Mutating an antibody Fv against a DUF952 domain protein

The target is a eukaryotic DUF952 domain-containing protein: MAALYHLVQQSLWEATKAAGAPYKPPTYDADGFTHLTQDPALLLGVANHFYAAIAGPFLVLEIDPARLPDKVVFEPAAPVGTTPAVHADAVLFPHLYGPIPAAAVVRELAVERGGDGAFLSIQGLPQARLLAG

The starting binder is an antibody Fv: VH: QITLKESGPTLVKPTQTLTLTCTFSGFSLSTSGNLMSWIRQPPGKALEWLASINWLDRKNNNPSLKSRLTVTKDTSKNQVVLTMTNMDPVDTATYYCARATSEGPGFLTIAIWGQGTLVTVSS VL: DIQMTQSPSSLSTSVGDRVTITCRASQDVFDFLAWYQQKPGKAPKLLIYAASRLYSGVASRFSGSGSGTDFTFTISSLQPEDVATYFCQQDDGSPKTFGQGTKLEIK

Backbone model:
Amino acid sequence: MAALYHLVQQSLWEATKAAGAPYKPPTYDADGFTHLTQDPALLLGVANHFYAAIAGPFLVLEIDPARLPDKVVFEPAAPVGTTPAVHADAVLFPHLYGPIPAAAVVRELAVERGGDGAFLSIQGLPQARLLAG
Amino acid sequence: QITLKESGPTLVKPTQTLTLTCTFSGFSLSTSGNLMSWIRQPPGKALEWLASINWLDRKNNNPSLKSRLTVTKDTSKNQVVLTMTNMDPVDTATYYCARATSEGPGFLTIAIWGQGTLVTVSS
Amino acid sequence: DIQMTQSPSSLSTSVGDRVTITCRASQDVFDFLAWYQQKPGKAPKLLIYAASRLYSGVASRFSGSGSGTDFTFTISSLQPEDVATYFCQQDDGSPKTFGQGTKLEIK
């Protein structure tokens, strides 16, 4: 099964791991699910659409879907909180109906940002794969 | 324009069950992005968060009151309902309905509050 | 539960003065902190979210700063209409918890 991906603030992810708890994104309680991405070519677009205004380092979590205890449903792109969806209904995204357990994360990929907050690259994912489309 | 209004009894006796209804307009719980909460404030004391509910009927209750609280919604009527059992004089407070939304994908904040309703618990 | 400790508990100052209120969390809440204004008999109004971001429609004399456990709320030049109780709220943990408030008066 193909890996799934999630953008996360590094400080929140590290705190969740230290607490031994599964990770809930900040808008999870309002959204009702965790937003994931299957196609790594979409990650920088998602990052810049939703998270460019949030300061500090981010990670991309690489997730083994076989280790997720909760259901993953591929659905049209949804708003994150009240921020509009990044794509029209033609693109399906994986929605995890639960938090992300640490045991499901197989890599933590560092993300490069510019001085203006733009998301520039993801370590461990080749540039050609990130621009595929 | 978003509005929230609490309704229900203003006086209950000890041991009775309180039921409060929040009727809202200007948004719907048929889609994601809104978290409805109940918060109370005893006279002269700090606010206390009680419970929340979202569009998927996912609920969170304050652990200190968990067995006493039920929150439900009626999406067709734009209502959220709080039920609190075994009322006691220490539960006397103003009860608020509130709406939390994202002010960006990284933050979920209680921004819109109802006017509140004072509930007095007395024999 | 995450304890939110505000200081001072009350403050009396003059119109035009700079007002500073602090809030300390018992554990790291990152920047998931909000500041509210509450006037007697009224619902709270959101002023600051994400520790430092001004909510829409809120006057620019209000500001917030800090992260982690230590937060500051500032009114740069106190106005008569700012007489109220101010409190912080952490939005990181469950349950969501509030400071006990700072009552602001004009002398």

Numbering runs sequentially along each chain and follows no antibody scheme. Binder residues are marked heavy or light.

The site is built mostly from loops and helices. Target Tyr28 to Phe33 faces CDR-H1 and CDR-H2, which form hydrogen bonds to its backbone. CDR-H3 reaches a hydrophobic patch of target Phe50, Tyr51 and Ile54, along with the target loop from Val80 to Thr83. CDR-L1 lays aromatic rings against target Ser11, Leu12, Ala15 and Pro26.

All structures and outcomes here are computed predictions, and none has been tested by experiment. Each variant is compared with the current lead, which at first is the starting design.

1. Heavy Pro105 to Asn changes a CDR-H3 residue that rests against target Phe50, Tyr51 and Val80. Predicted affinity falls sharply, and the mutation is dropped. The variant cannot be placed on the target with confidence, so its contacts are unknown. A polar amide is probably a poor partner for this hydrophobic patch, and the loop may also miss the backbone restraint that the proline ring supplies.

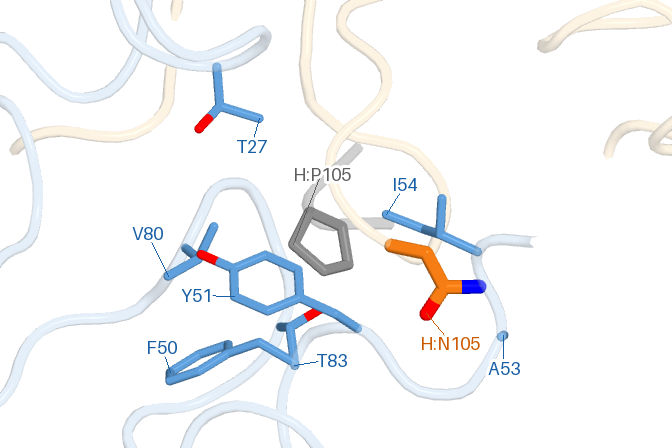
Heavy Pro105 to Asn, with the old side chain in gray, the new one in orange, and target residues including Phe50, Tyr51 and Val80 in blue. Throughout, dashed lines are the polar contacts of just the one model drawn; a bond that most other predictions lack is treated as absent in the text.

2. Heavy Asn54 to Val replaces a CDR-H2 side chain that hydrogen-bonds to the backbone of target Asp29. Computed binding goes down steeply, so the asparagine stays. No reliable bound structure emerges. Valine is close to asparagine in size, but its side chain cannot form hydrogen bonds, which suggests that the polar link matters here. Its branched shape may also fit poorly.

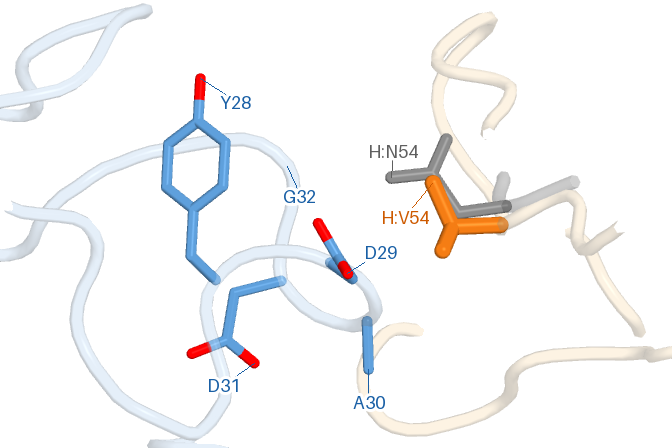
Heavy Asn54 to Val, laid onto the earlier design's pose, beside target Tyr28 through Gly32.

3. Heavy Gly104 to Ile adds a side chain in CDR-H3, where the glycine only grazes target Thr27 and Thr83. Predicted affinity rises, and this variant becomes the current lead. The isoleucine lies against target Ile54. Elsewhere, heavy Asn54 gains contact with target Ala30, and the backbone of heavy Ser102 gains a hydrogen bond to target Thr83. The likely benefit is that two aliphatic side chains shield each other from water. Replacing a flexible glycine may steady the loop as well.

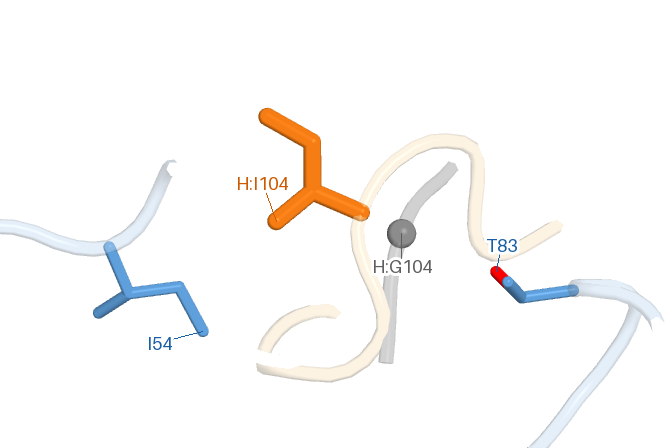
Heavy Gly104 to Ile, with target Ile54 and Thr83.

4. Heavy Phe107 to Tyr puts a hydroxyl on a CDR-H3 ring. This ring met target Ile54 in the starting design, but in the current lead it only brushes target Pro26 and Thr27. Predicted binding is improved, and the current lead now carries both heavy Ile104 and heavy Tyr107. The tyrosine makes only faint contact with target Gln9, Pro26, Thr27 and Ile54, so the contacts do not explain the gain. One possibility is that a more polar ring suits a position partly exposed to water.

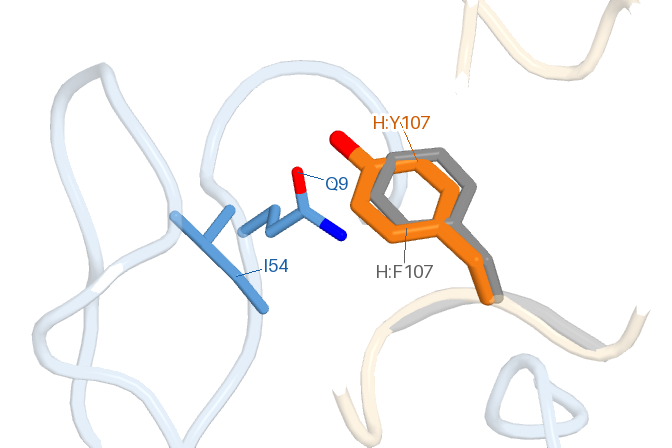
Heavy Phe107 to Tyr, with target Gln9 and Ile54.

5. Heavy Ser102 to Pro alters a CDR-H3 residue whose hydroxyl hydrogen-bonds to target Val80 and Thr82, and whose backbone bonds to target Thr82 and Thr83. Predicted binding is greatly reduced, and the serine is kept. The modelled complex is too uncertain to interpret. Proline has neither a hydroxyl nor a backbone NH, so it probably dismantles much of this network, and it may bend the loop differently.

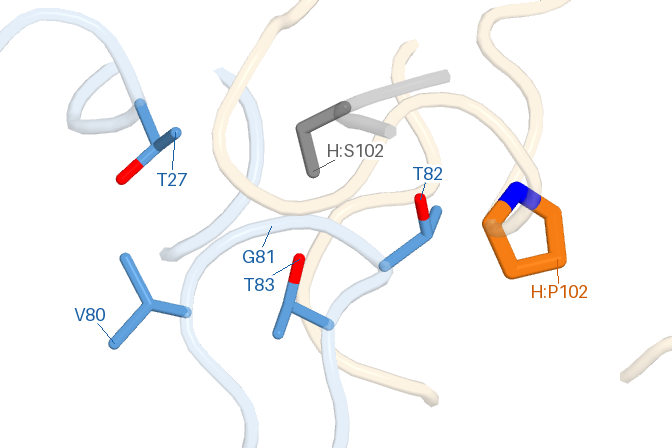
Heavy Ser102 to Pro, overlaid on the earlier design's pose, with target Thr27 and Val80 through Thr83.

6. Heavy Ser32 to Trp enlarges a CDR-H1 residue that sits against target Asp31 and Phe33. Computed binding goes down by a wide margin, and the current lead stands. No dependable binding orientation is found. A plausible reading is that the indole is too large for the space the serine occupies, right beside the backbone hydrogen bond between heavy Gly33 and target Ala30.

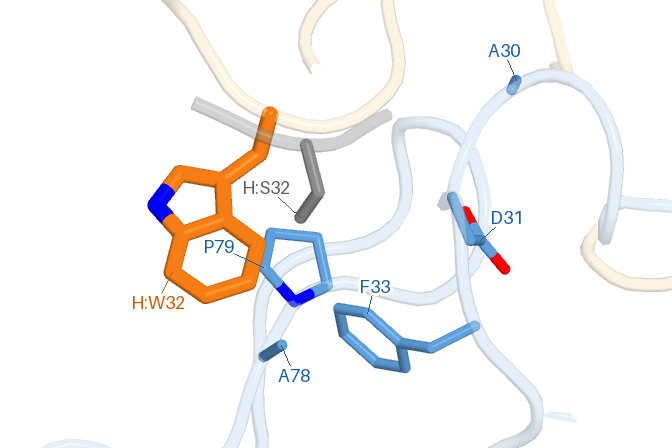
Heavy Ser32 to Trp, with target Ala30, Asp31, Phe33, Ala78 and Pro79.

7. Heavy Ser32 to Met places a long, flexible side chain at the same spot next to target Asp31 and Phe33. Predicted affinity falls sharply, and the serine again stays. The methionine reaches target Ala78 and Pro79 instead of the serine's partners. Heavy Trp55 gains contacts with target Ala30 and Asp31, while heavy Arg58 no longer rests on target Gly32. Heavy Ser102 now touches target Gly81 but loses its hydrogen bonds to the backbone of target Val80 and Thr82. The new contacts apparently cannot repay these losses. Taken with the tryptophan result, this suggests that the position needs a small residue.

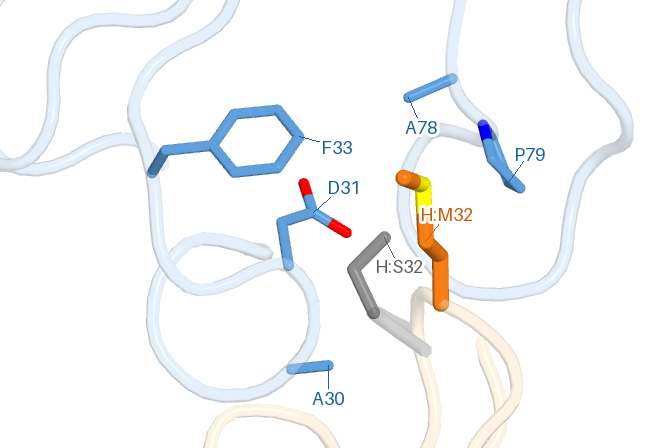
Heavy Ser32 to Met, with target residues including Asp31, Phe33, Ala78 and Pro79.

8. Heavy Pro105 to Thr exchanges the ring for a branched side chain of similar size. In the current lead the proline touches target Phe50, Tyr51, Val80 and Thr83. Predicted binding is strongly reduced, and the variant is set aside. Its position on the target is unresolved. Threonine retains a nonpolar methyl group, so similar bulk and partial hydrophobicity seem insufficient to stand in for the ring.

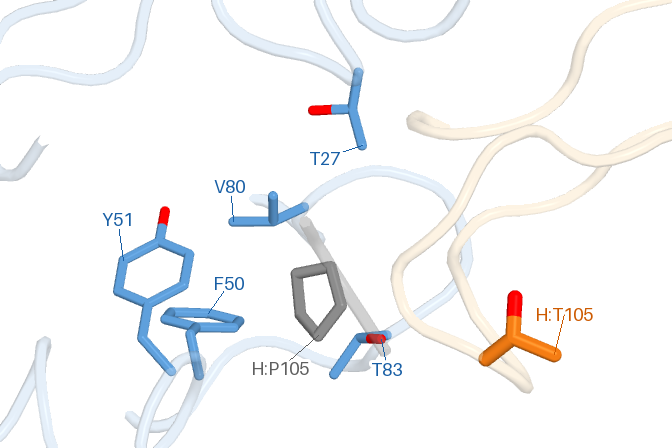
Heavy Pro105 to Thr, laid onto the earlier design's pose, with target Thr27, Phe50, Tyr51, Val80 and Thr83.

9. Heavy Ala100 to Phe introduces a ring near the base of CDR-H3, where the alanine has only glancing contact with target Thr82. Computed binding goes far down, so the alanine remains. The phenylalanine engages target Thr82 no more closely. Heavy Trp55 gains a hydrogen bond to the backbone of target Ala30, but heavy Gly33 loses its own, and heavy Ser32 parts from target Asp31 and Phe33. The added bulk probably displaces CDR-H1. A residue that hardly meets the target can still matter through its neighbors.

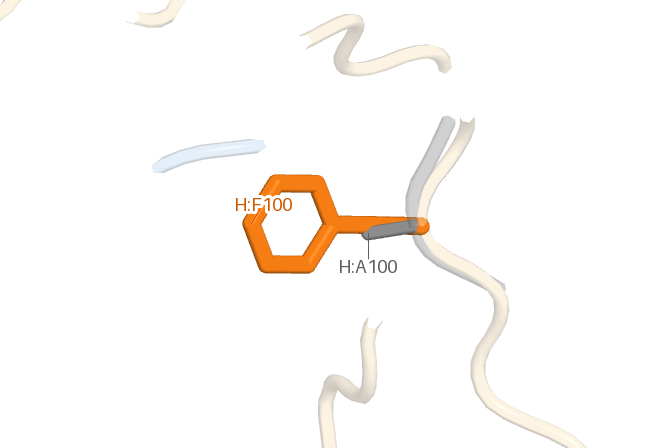
Heavy Ala100 to Phe, with no target residue near enough to be drawn.

10. Light Phe32 to Trp enlarges a CDR-L1 ring that lies on target Leu12 and Pro26. Predicted affinity falls, and the phenylalanine is retained. The tryptophan keeps the same partners, while heavy Arg58 loses its close fit against target Gly32. The larger ring finds nothing new to touch and may shift how the whole Fv sits.

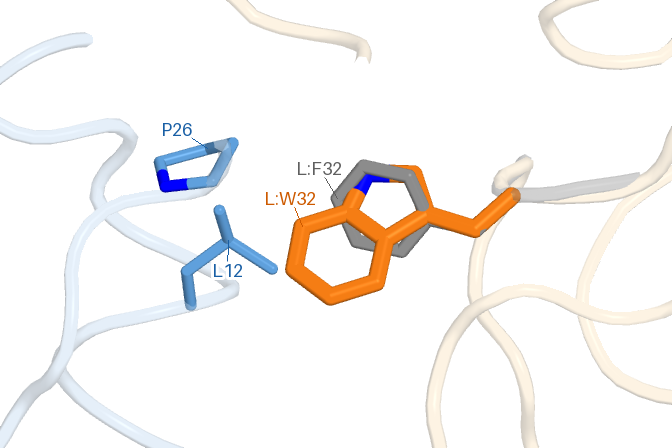
Light Phe32 to Trp, with target Leu12 and Pro26.

11. Light Gly93 to Asp adds a negative charge at a CDR-L3 position that has no consistent contact with the target. Predicted binding is essentially unchanged, and the mutation is not carried forward. The aspartate finds no steady partner either, although heavy Ile104 picks up contact with target Ala53. The carboxylate probably stays in water, where it has little effect on the interface.

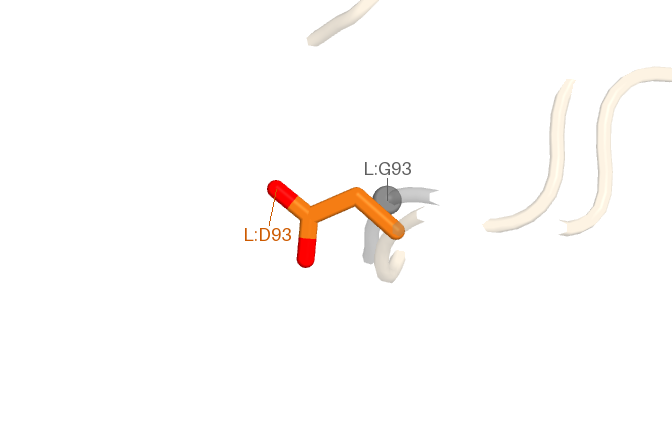
Light Gly93 to Asp, with no target residue within drawing range.

12. Heavy Trp55 to His shrinks a CDR-H2 ring that hydrogen-bonds to the backbone of target Asp31 and leans on target Phe33. Computed binding goes down, and the tryptophan stays. The histidine touches target Asp31 but keeps neither the hydrogen bond nor the aromatic contact. Heavy Ser32 also leaves target Asp31 and Phe33, and heavy Arg58 loosens from target Gly32, though heavy Ser102 gains contact with target Gly81. Histidine can donate a hydrogen bond, but it likely lacks the reach and surface to do both jobs of the indole.

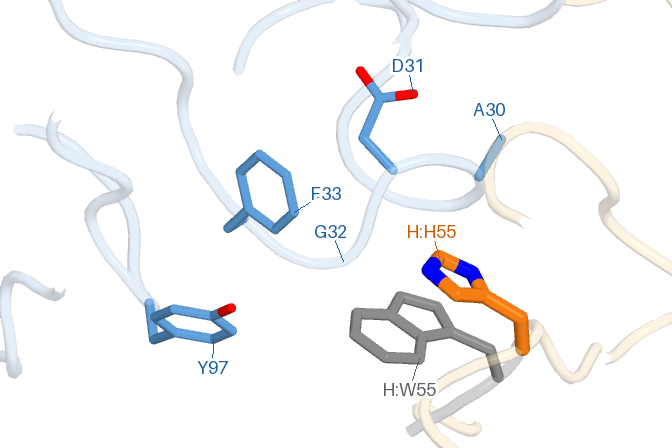
Heavy Trp55 to His, with target Ala30 through Phe33 and Tyr97.

13. Heavy Leu108 to Ile moves the branch point of a CDR-H3 side chain that contacts target Ala30. Predicted affinity falls steeply, and the leucine is kept. The isoleucine still meets target Ala30 and adds target Thr27. Heavy Trp55 settles against target Asp31, and heavy Ser102 against target Gly81 and Thr82. However, heavy Ser32 loses target Asp31 and Phe33, and heavy Arg58 no longer lies against target Gly32. Branching next to the backbone may disturb how the loops fit together, but the contacts do not account for so large an effect.

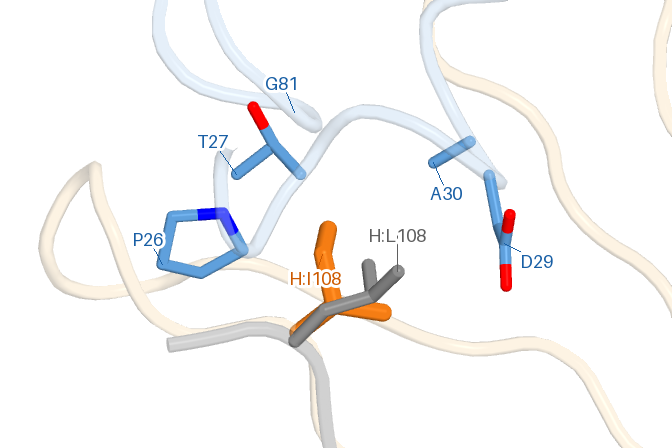
Heavy Leu108 to Ile, with target Pro26, Thr27, Asp29, Ala30 and Gly81.

14. Heavy Pro105 to Ser puts a small polar residue where the proline meets target Phe50, Tyr51, Val80 and Thr83. Predicted binding is greatly reduced, and the current lead stands. No trustworthy arrangement of the complex is obtained. Asparagine, threonine and serine differ in shape, yet all add polarity and free the backbone. Either change could explain their shared outcome, and these variants cannot separate the two.

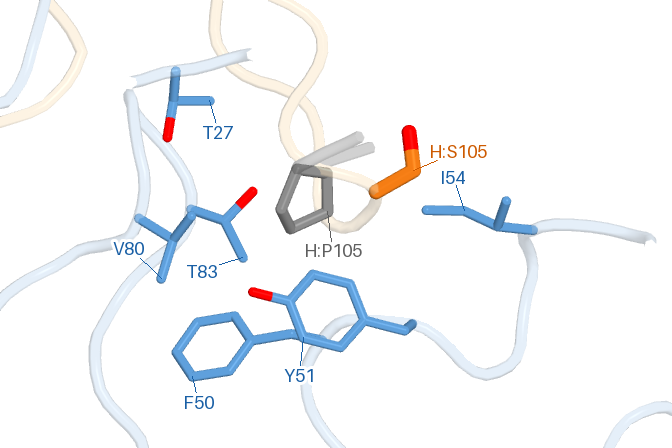
Heavy Pro105 to Ser, overlaid on the earlier design's pose, with target residues including Phe50, Tyr51, Val80 and Thr83.

The best design overall is variant 4, which combines heavy Gly104 to Ile with heavy Phe107 to Tyr. Its predicted binding is greatly improved over the start, and its interface is modelled with confidence.

Its sequence is: VH: QITLKESGPTLVKPTQTLTLTCTFSGFSLSTSGNLMSWIRQPPGKALEWLASINWLDRKNNNPSLKSRLTVTKDTSKNQVVLTMTNMDPVDTATYYCARATSEIPGYLTIAIWGQGTLVTVSS VL: DIQMTQSPSSLSTSVGDRVTITCRASQDVFDFLAWYQQKPGKAPKLLIYAASRLYSGVASRFSGSGSGTDFTFTISSLQPEDVATYFCQQDDGSPKTFGQGTKLEIK

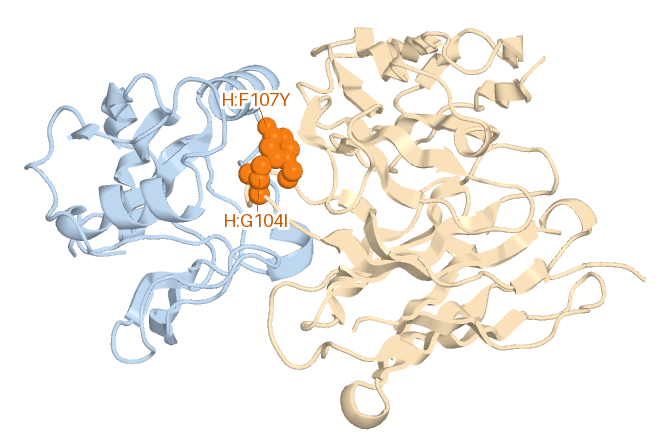
The whole final complex, with the target in pale blue, the binder in pale orange, and the mutated side chains, heavy Ile104 and Tyr107, as orange spheres.

Against this target, the predictions favor a binder that pairs hydrogen bonds to the target backbone with closely fitted hydrophobic contacts. Along target Tyr28 to Phe33, that means a small residue at heavy 32, the amide of heavy Asn54 and the indole of heavy Trp55. Heavy Gly33, Leu35, Leu56 and Arg58 also line this stretch, although no variant tests them.

In CDR-H3, the predictions favor serine at heavy 102 to bond with the target loop from Val80 to Thr83, a hydrophobic isoleucine at heavy 104 to cover target Ile54, and proline at heavy 105 against target Phe50 and Tyr51. They also prefer tyrosine to phenylalanine at heavy 107 and leucine to isoleucine at heavy 108, for less certain reasons. At light 32, phenylalanine suits target Leu12 and Pro26 better than tryptophan does.

The changes to avoid, on these predictions, are added bulk at heavy 32 or 100, polar replacements for heavy Pro105, and side chains that give up the hydrogen bonds at heavy 54, 55 or 102. New hydrophobic contact appears to help only when the existing fit of the heavy loops survives it.